Student: What surface does this minibinder cover on immunity protein Imm1 from Actinopolymorpha?

The target sequence is: MSTSVCRRPFVLDDDADEVAVIAAHEEGLRVLRGALRRVWVDVITDLPWPAQVQGAVRALGQLAERRHCGQVDIEVDVDDDEQFELVVAVSPFTIGVEGRSETDEEIYSASDNGRGLWLALTPAEEADFRRRLTERGAEPNAVTYQPPRRRR

The starting binder, 74 residues long, is: MRFGYEDMTDEEIREEIDRKAEEARKLIEENVKSPEIRELLFIEVDKHQQKAYERGYGNPNFPGLFELFKRYGQ

The two are predicted to dock like this:
Amino acid sequence: MSTSVCRRPFVLDDDADEVAVIAAHEEGLRVLRGALRRVWVDVITDLPWPAQVQGAVRALGQLAERRHCGQVDIEVDVDDDEQFELVVAVSPFTIGVEGRSETDEEIYSASDNGRGLWLALTPAEEADFRRRLTERGAEPNAVTYQPPRRRR
Amino acid sequence: MRFGYEDMTDEEIREEIDRKAEEARKLIEENVKSPEIRELLFIEVDKHQQKAYERGYGNPNFPGLFELFKRYGQ
Repeated sequence: MSTSVCRRPFVLDDDADEVAVIAAHEEGLRVLRGALRRVWVDVITDLPWPAQVQGAVRALGQLAERRHCGQVDIEVDVDDDEQFELVVAVSPFTIGVEGRSETDEEIYSASDNGRGLWLALTPAEEADFRRRLTERGAEPNAVTYQPPRRRR
Repeated sequence: MRFGYEDMTDEEIREEIDRKAEEARKLIEENVKSPEIRELLFIEVDKHQQKAYERGYGNPNFPGLFELFKRYGQ
């Protein structure tokens, strides 16, 4: 096939509960991991992070220092399991995660302290993602297809 | 509907995104004392705003920032 596999955008519902929010971020990243080429995370360490992720925040801050980058757009190695899991841990609470595919298409975007989740899924990824959400106890409508926007 | 984006023109959507981004910047100014941390947070709002323009949707209300500052940054 000479064309790209078609992806559809999905968004986290504004009213999703904490179980669904965390599951959507974690399973979204895991489902997309094989397609993700580059991932950046924003970790402003002086913000009031929940206690359960403070270790991951510190680890990402140390990574930023080693790579001589600031607290915004810290690039992680998706193929490094430890680094990937740090992003999985902070994504539901961070104000910025961006993930791009091999073709430089944005396919994962987390924002707004976890409430702004957007992801672009192939049909196979969508099926896997919904299965994973169900296993985590997330409500079926926690993440929904974003309707196409008309060109204006 | 949450913000009725399906019925809005590109200009109306942009105006709503801009209004909500300005509300977020005011919230940052009110709750964050450090000028350095404010600047980093303004960068985050700018990134959100730009992504919302590109997609014609986003969450223009920034409810996570509101909850953060209501519960932790006050």

Tutor: It covers strands and loops where the target's acidic D42, D73, E98, E106 and D112 mingle with its nonpolar I44, P48 and I95, and it reaches the arginine-rich tail. All structures and changes in binding here are computed predictions, not measurements.

Student: Hypothetically, would T9S make this binder worse at binding the target or better?

Tutor: Neither, by prediction. This loop threonine rests against the target's R152, while serine only grazes the target's R149. Binder L65 also loses its backbone hydrogen bond to target D112, at no evident net cost. The starting design remains the current lead.

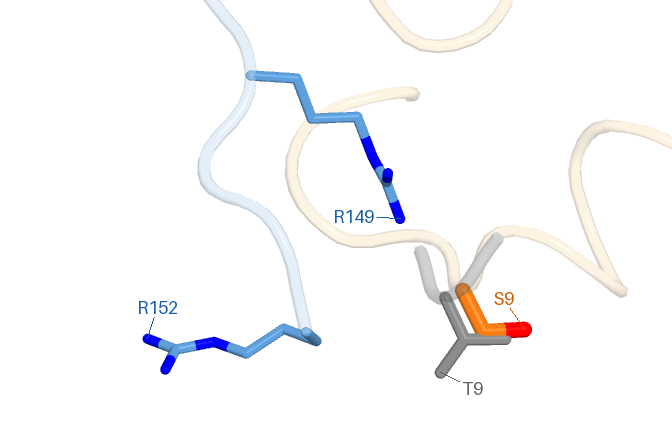
T9S is shown with the old side chain in gray, the new one in orange, and target residues R149 and R152 in blue. Dashes in these pictures mark polar contacts in a single prediction; the text follows the consensus of the predictions, so the two can differ.

Student: Is complex formation favoured or disfavoured by Y72M?

Tutor: Favoured, in the prediction. Both side chains sit in helix 3 against the target's P48. With methionine, binder R71 also meets P48 and hydrogen bonds to its backbone, though binder I37 leaves target D46. The flexible methionine may let its neighbour settle closer. This mutant becomes the current lead.

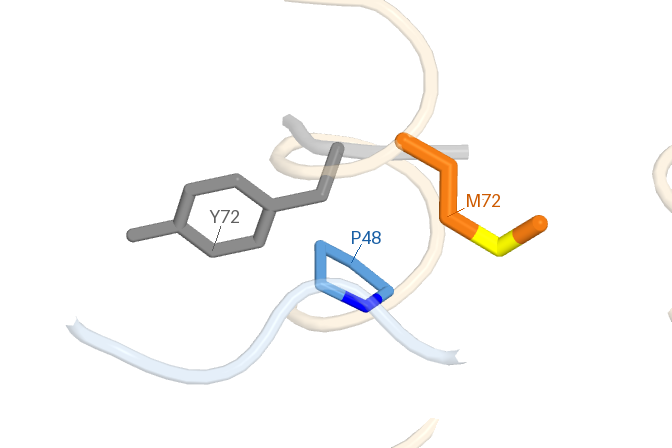
Y72M is shown beside the target's P48.

Student: What verdict would you give M72V?

Tutor: Unfavourable; predicted binding goes down. Valine still touches target P48, but binder R71 loses its hydrogen bond there, and gains elsewhere do not compensate. Short, branched near the backbone and less suited to helices, valine probably supports this arrangement less well. Methionine stays.

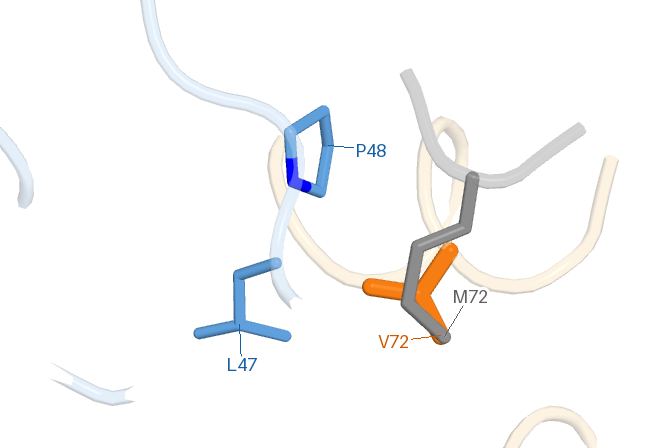
M72V appears near target L47 and P48, with the old binder laid onto the new pose.

Student: Does F62H help or hurt?

Tutor: It is predicted to hurt. The loop phenylalanine lies against target D112, whereas histidine makes a backbone hydrogen bond to it. Binder H48 also loses its hydrogen bond to target S111, among other shifts. The larger, nonpolar ring seems to seat this loop better, and it is kept.

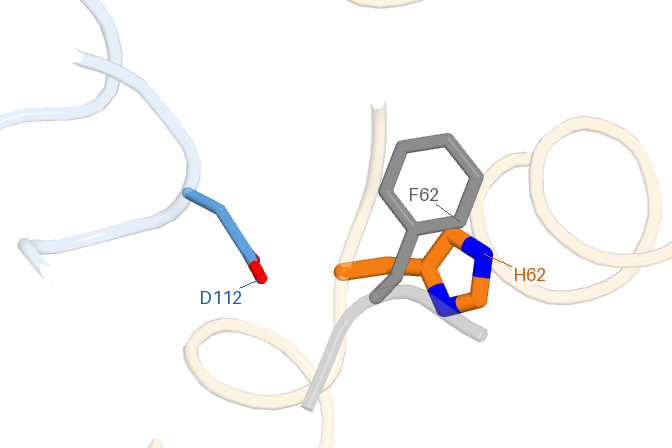
F62H is shown with the target's D112.

Student: Would L40I make for a worse binder or a better one?

Tutor: Worse, as modelled. In helix 2, isoleucine keeps leucine's contact with target I44 and adds target V72. However, binder L41 comes away from I44, and binder K47 loses its salt bridge to target D42. Moving the branch point apparently disturbs the neighbours, so leucine stays.

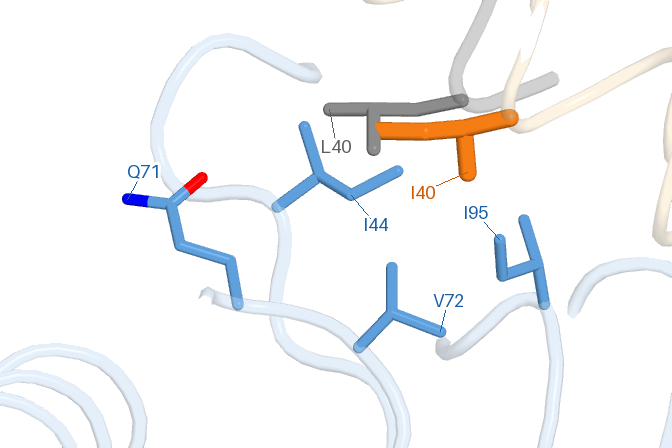
L40I is shown among target residues I44, Q71, V72 and I95.

Student: Does I37L favour or disfavour the complex?

Tutor: Neither; predicted formation is about the same. Isoleucine in helix 2 only brushes the target's D46 and L47. Leucine meets D46 more fully, but other contacts lapse, including binder L41 against target I44. The changes may cancel, and the current lead keeps I37.

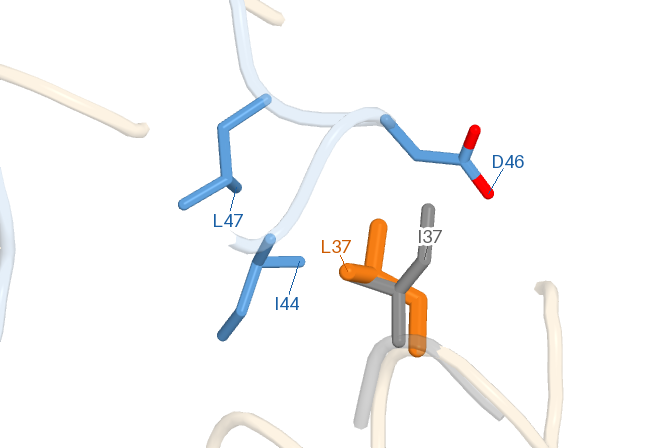
I37L is shown near the target's I44, D46 and L47.

Student: What is the verdict on K47A?

Tutor: Unfavourable; computed binding falls. From helix 2, lysine forms salt bridges with the target's D42 and D73, while alanine makes no lasting contact. Removing a positive charge from between these acids is the likely cost, and lysine is retained.

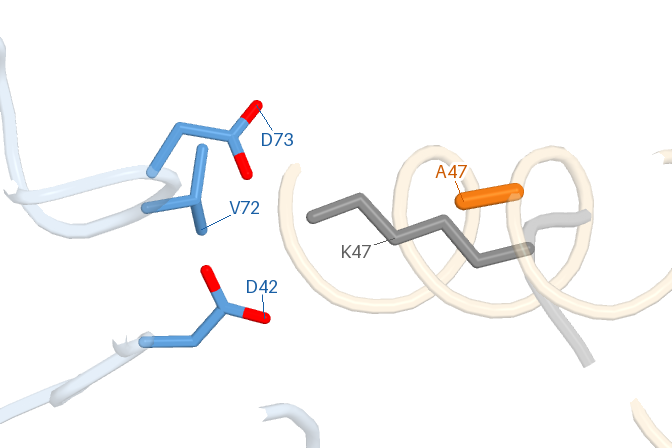
K47A is shown with target residues D42, V72 and D73.

Student: Does R55E help or hurt?

Tutor: It hurts predicted binding. This helix 2 arginine pairs with target E106 and leans on target W118. Glutamate instead puts a negative charge near E106. The binder shifts its pose, and its K47 loses the bridge to target D42. Repulsion plausibly drives that movement, and arginine stays.

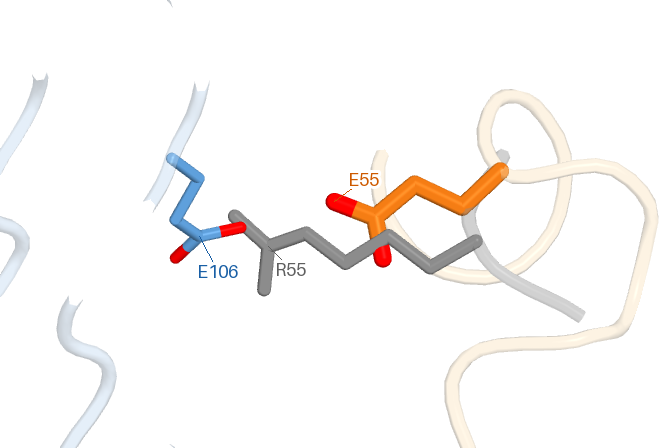
R55E appears beside target E106, with the old binder laid onto the new pose.

Student: Hypothetically, would binding be worse or better with E44V?

Tutor: Better, by prediction. Glutamate in helix 2 touches the target's I95 but also sits close to its negatively charged D42. Valine keeps I95 and adds target V72. It probably both relieves repulsion and suits the nonpolar patch. E44V joins Y72M in the current lead.

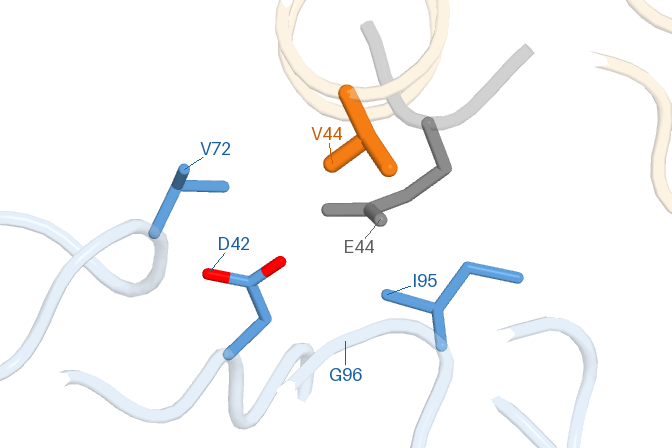
E44V is shown among the target's D42, V72, I95 and G96.

Student: Is complex formation favoured or disfavoured by N61S?

Tutor: Disfavoured, as computed. Asparagine and serine both merely skim target D112 from a binder loop, so the local contacts do not explain it. Farther off, binder F69 leaves target P48, while binder I37 gains target I44. Asparagine stays.

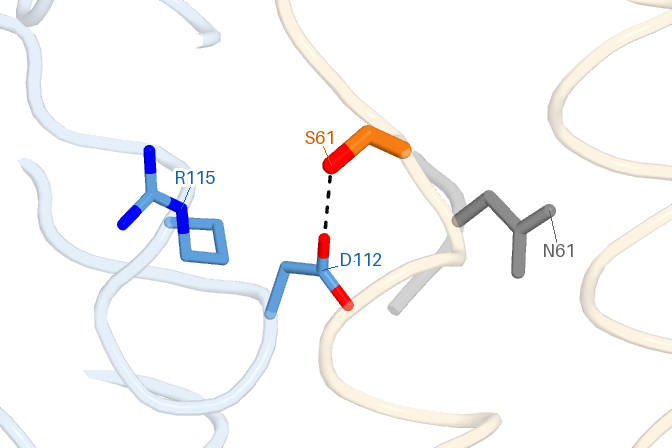
N61S appears near target D112 and R115, with the old binder laid onto the new pose.

Student: How would you judge G64S?

Tutor: Unfavourable; expected binding goes down. Glycine, early in helix 3, makes a backbone hydrogen bond to target D112. Serine keeps it and adds another from its side chain. Yet binder L40, L65 and L68 lose their packing against target Q71, N113 and P48, respectively. The extra bond seemingly cannot repay that loss, so serine is set aside.

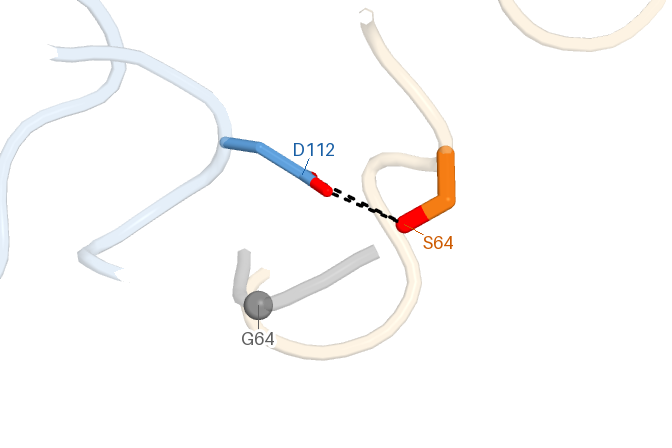
G64S appears beside target D112, with the old binder laid onto the new pose.

Student: Does F69I help or hurt?

Tutor: It hurts, in the prediction. The phenylalanine in helix 3 covers the target's L47 and P48, whereas isoleucine has no stable contact with the target. Binder M72 picks up L47, but apparently cannot replace the ring. The current lead keeps F69.

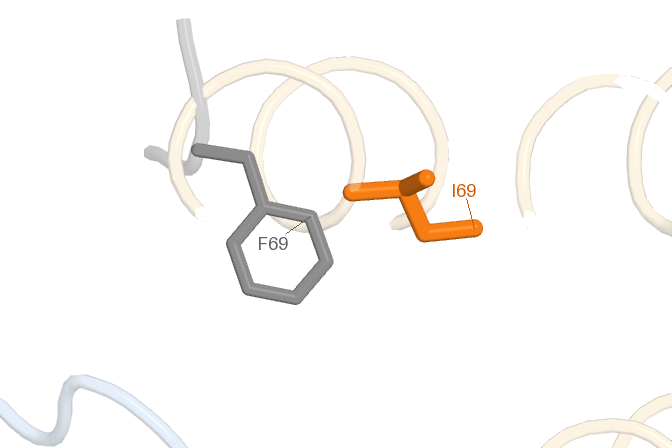
F69I appears with the old binder laid onto the new pose and no target residue close enough to draw.

Student: Would G64K make the binder worse or better?

Tutor: Better, as modelled. Lysine preserves glycine's backbone hydrogen bond to target D112 and lies along the target's D112, N113 and R115. Binder L65 gains target P48, and binder L68 gains N113. No salt bridge appears, so the benefit probably comes from packing that serine is too short to supply. G64K enters the current lead.

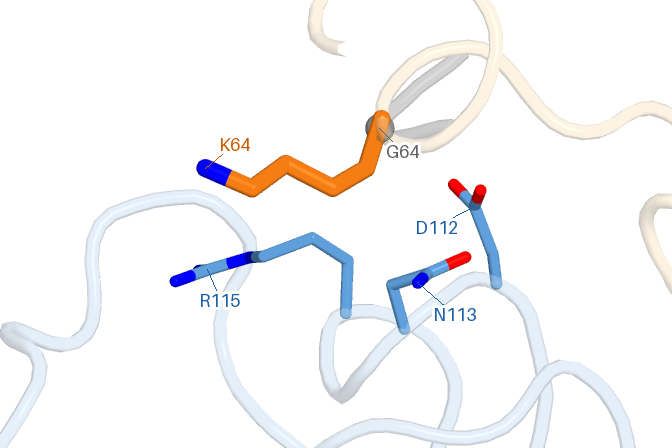
G64K is shown with target residues D112, N113 and R115.

Student: Is the complex favoured or disfavoured by P63D?

Tutor: Strongly disfavoured, by prediction. Proline at the start of helix 3 hardly meets target D112. Aspartate gains a backbone hydrogen bond to it but brings like charges together, and binder F62 loses its contact with D112. Repulsion and the loss of proline's rigidity may both contribute. Proline stays.

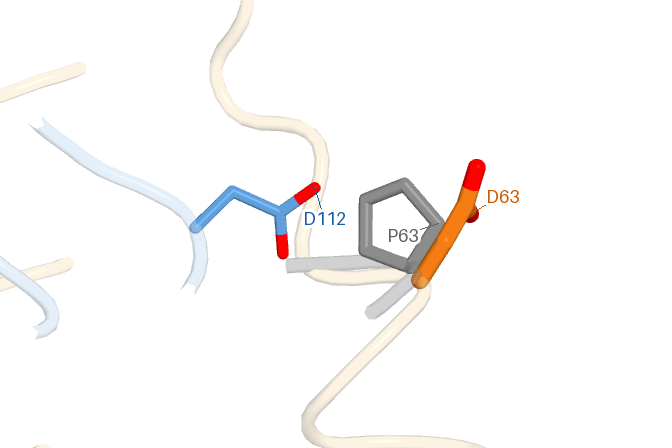
P63D is shown beside the target's D112.

Student: What verdict would you give N61S with K64 in place?

Tutor: Very unfavourable; predicted binding drops sharply. Again, either residue only grazes target D112, and the mutant even gains contacts, including a salt bridge from binder D7 to target R150. The contacts leave the drop unexplained. Asparagine might support the loop's shape, and it is kept.

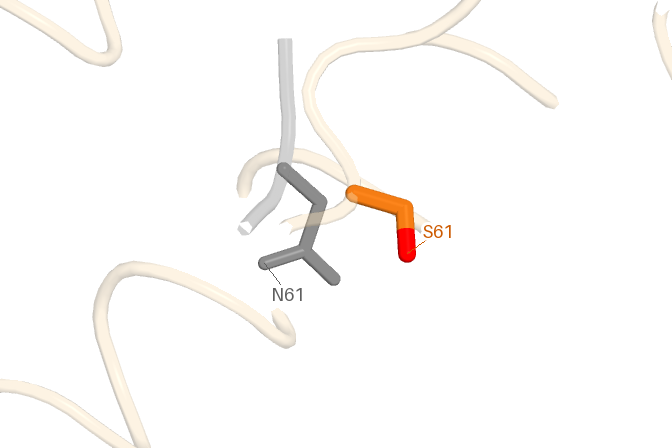
N61S is shown with no target residue near enough to draw.

Student: Does D7H help or hurt?

Tutor: Neither, as computed. The loop aspartate makes a backbone hydrogen bond to target R152, while histidine holds no steady contact. Binder R2 gains a salt bridge to target D14, perhaps compensating, although binder F62 leaves target D112. The substitution is not carried forward.

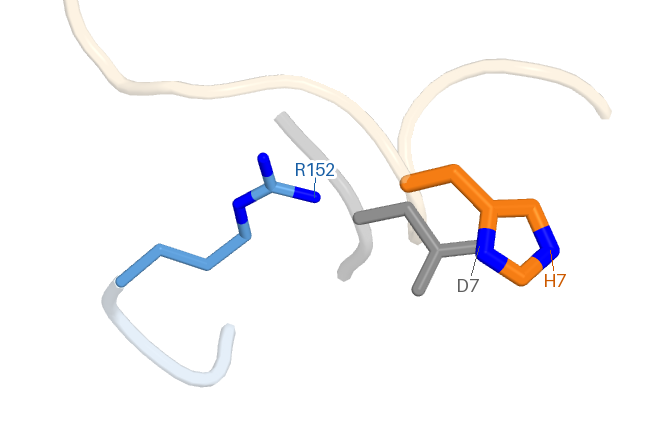
D7H is shown with the target's R152.

Student: Which design ranks best overall?

Tutor: The Y72M/E44V/G64K mutant, which is predicted to bind far better than the start. Its sequence is: MRFGYEDMTDEEIREEIDRKAEEARKLIEENVKSPEIRELLFIVVDKHQQKAYERGYGNPNFPKLFELFKRMGQ

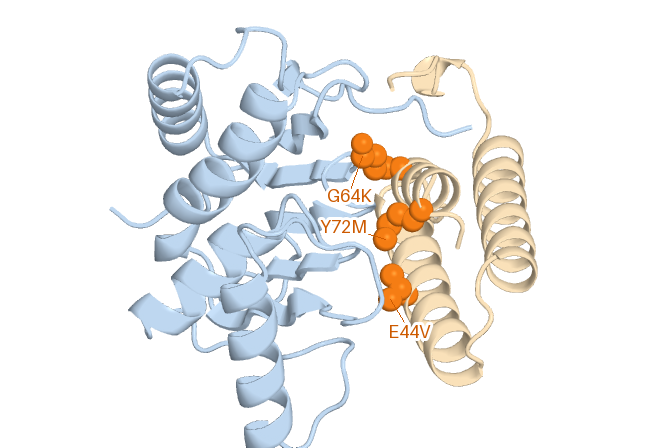
The whole complex shows the target in pale blue and the binder in pale orange, with the Y72M/E44V/G64K side chains as orange spheres.

Student: What does this target want from a binder?

Tutor: The predictions favour positive side chains on helix 2 facing the target's acids: binder K47 at D42 and D73, and binder K51 and R55 around E106. Alongside them, they favour nonpolar residues of the appropriate shape, binder L40 and V44, over the target's I44, V72 and I95.

On helix 3, they favour an aromatic F69 and a flexible M72 against target P48, and a long K64 along the target's D112 loop, with binder N61, F62 and P63 preserved just before it. Binder positions 7, 9 and 37 tolerate the substitutions tried.

They disfavour acidic side chains near the target's D42, E106 or D112, shorter branched residues at binder positions 69 and 72, and extra hydrogen bonds that come at the expense of packing.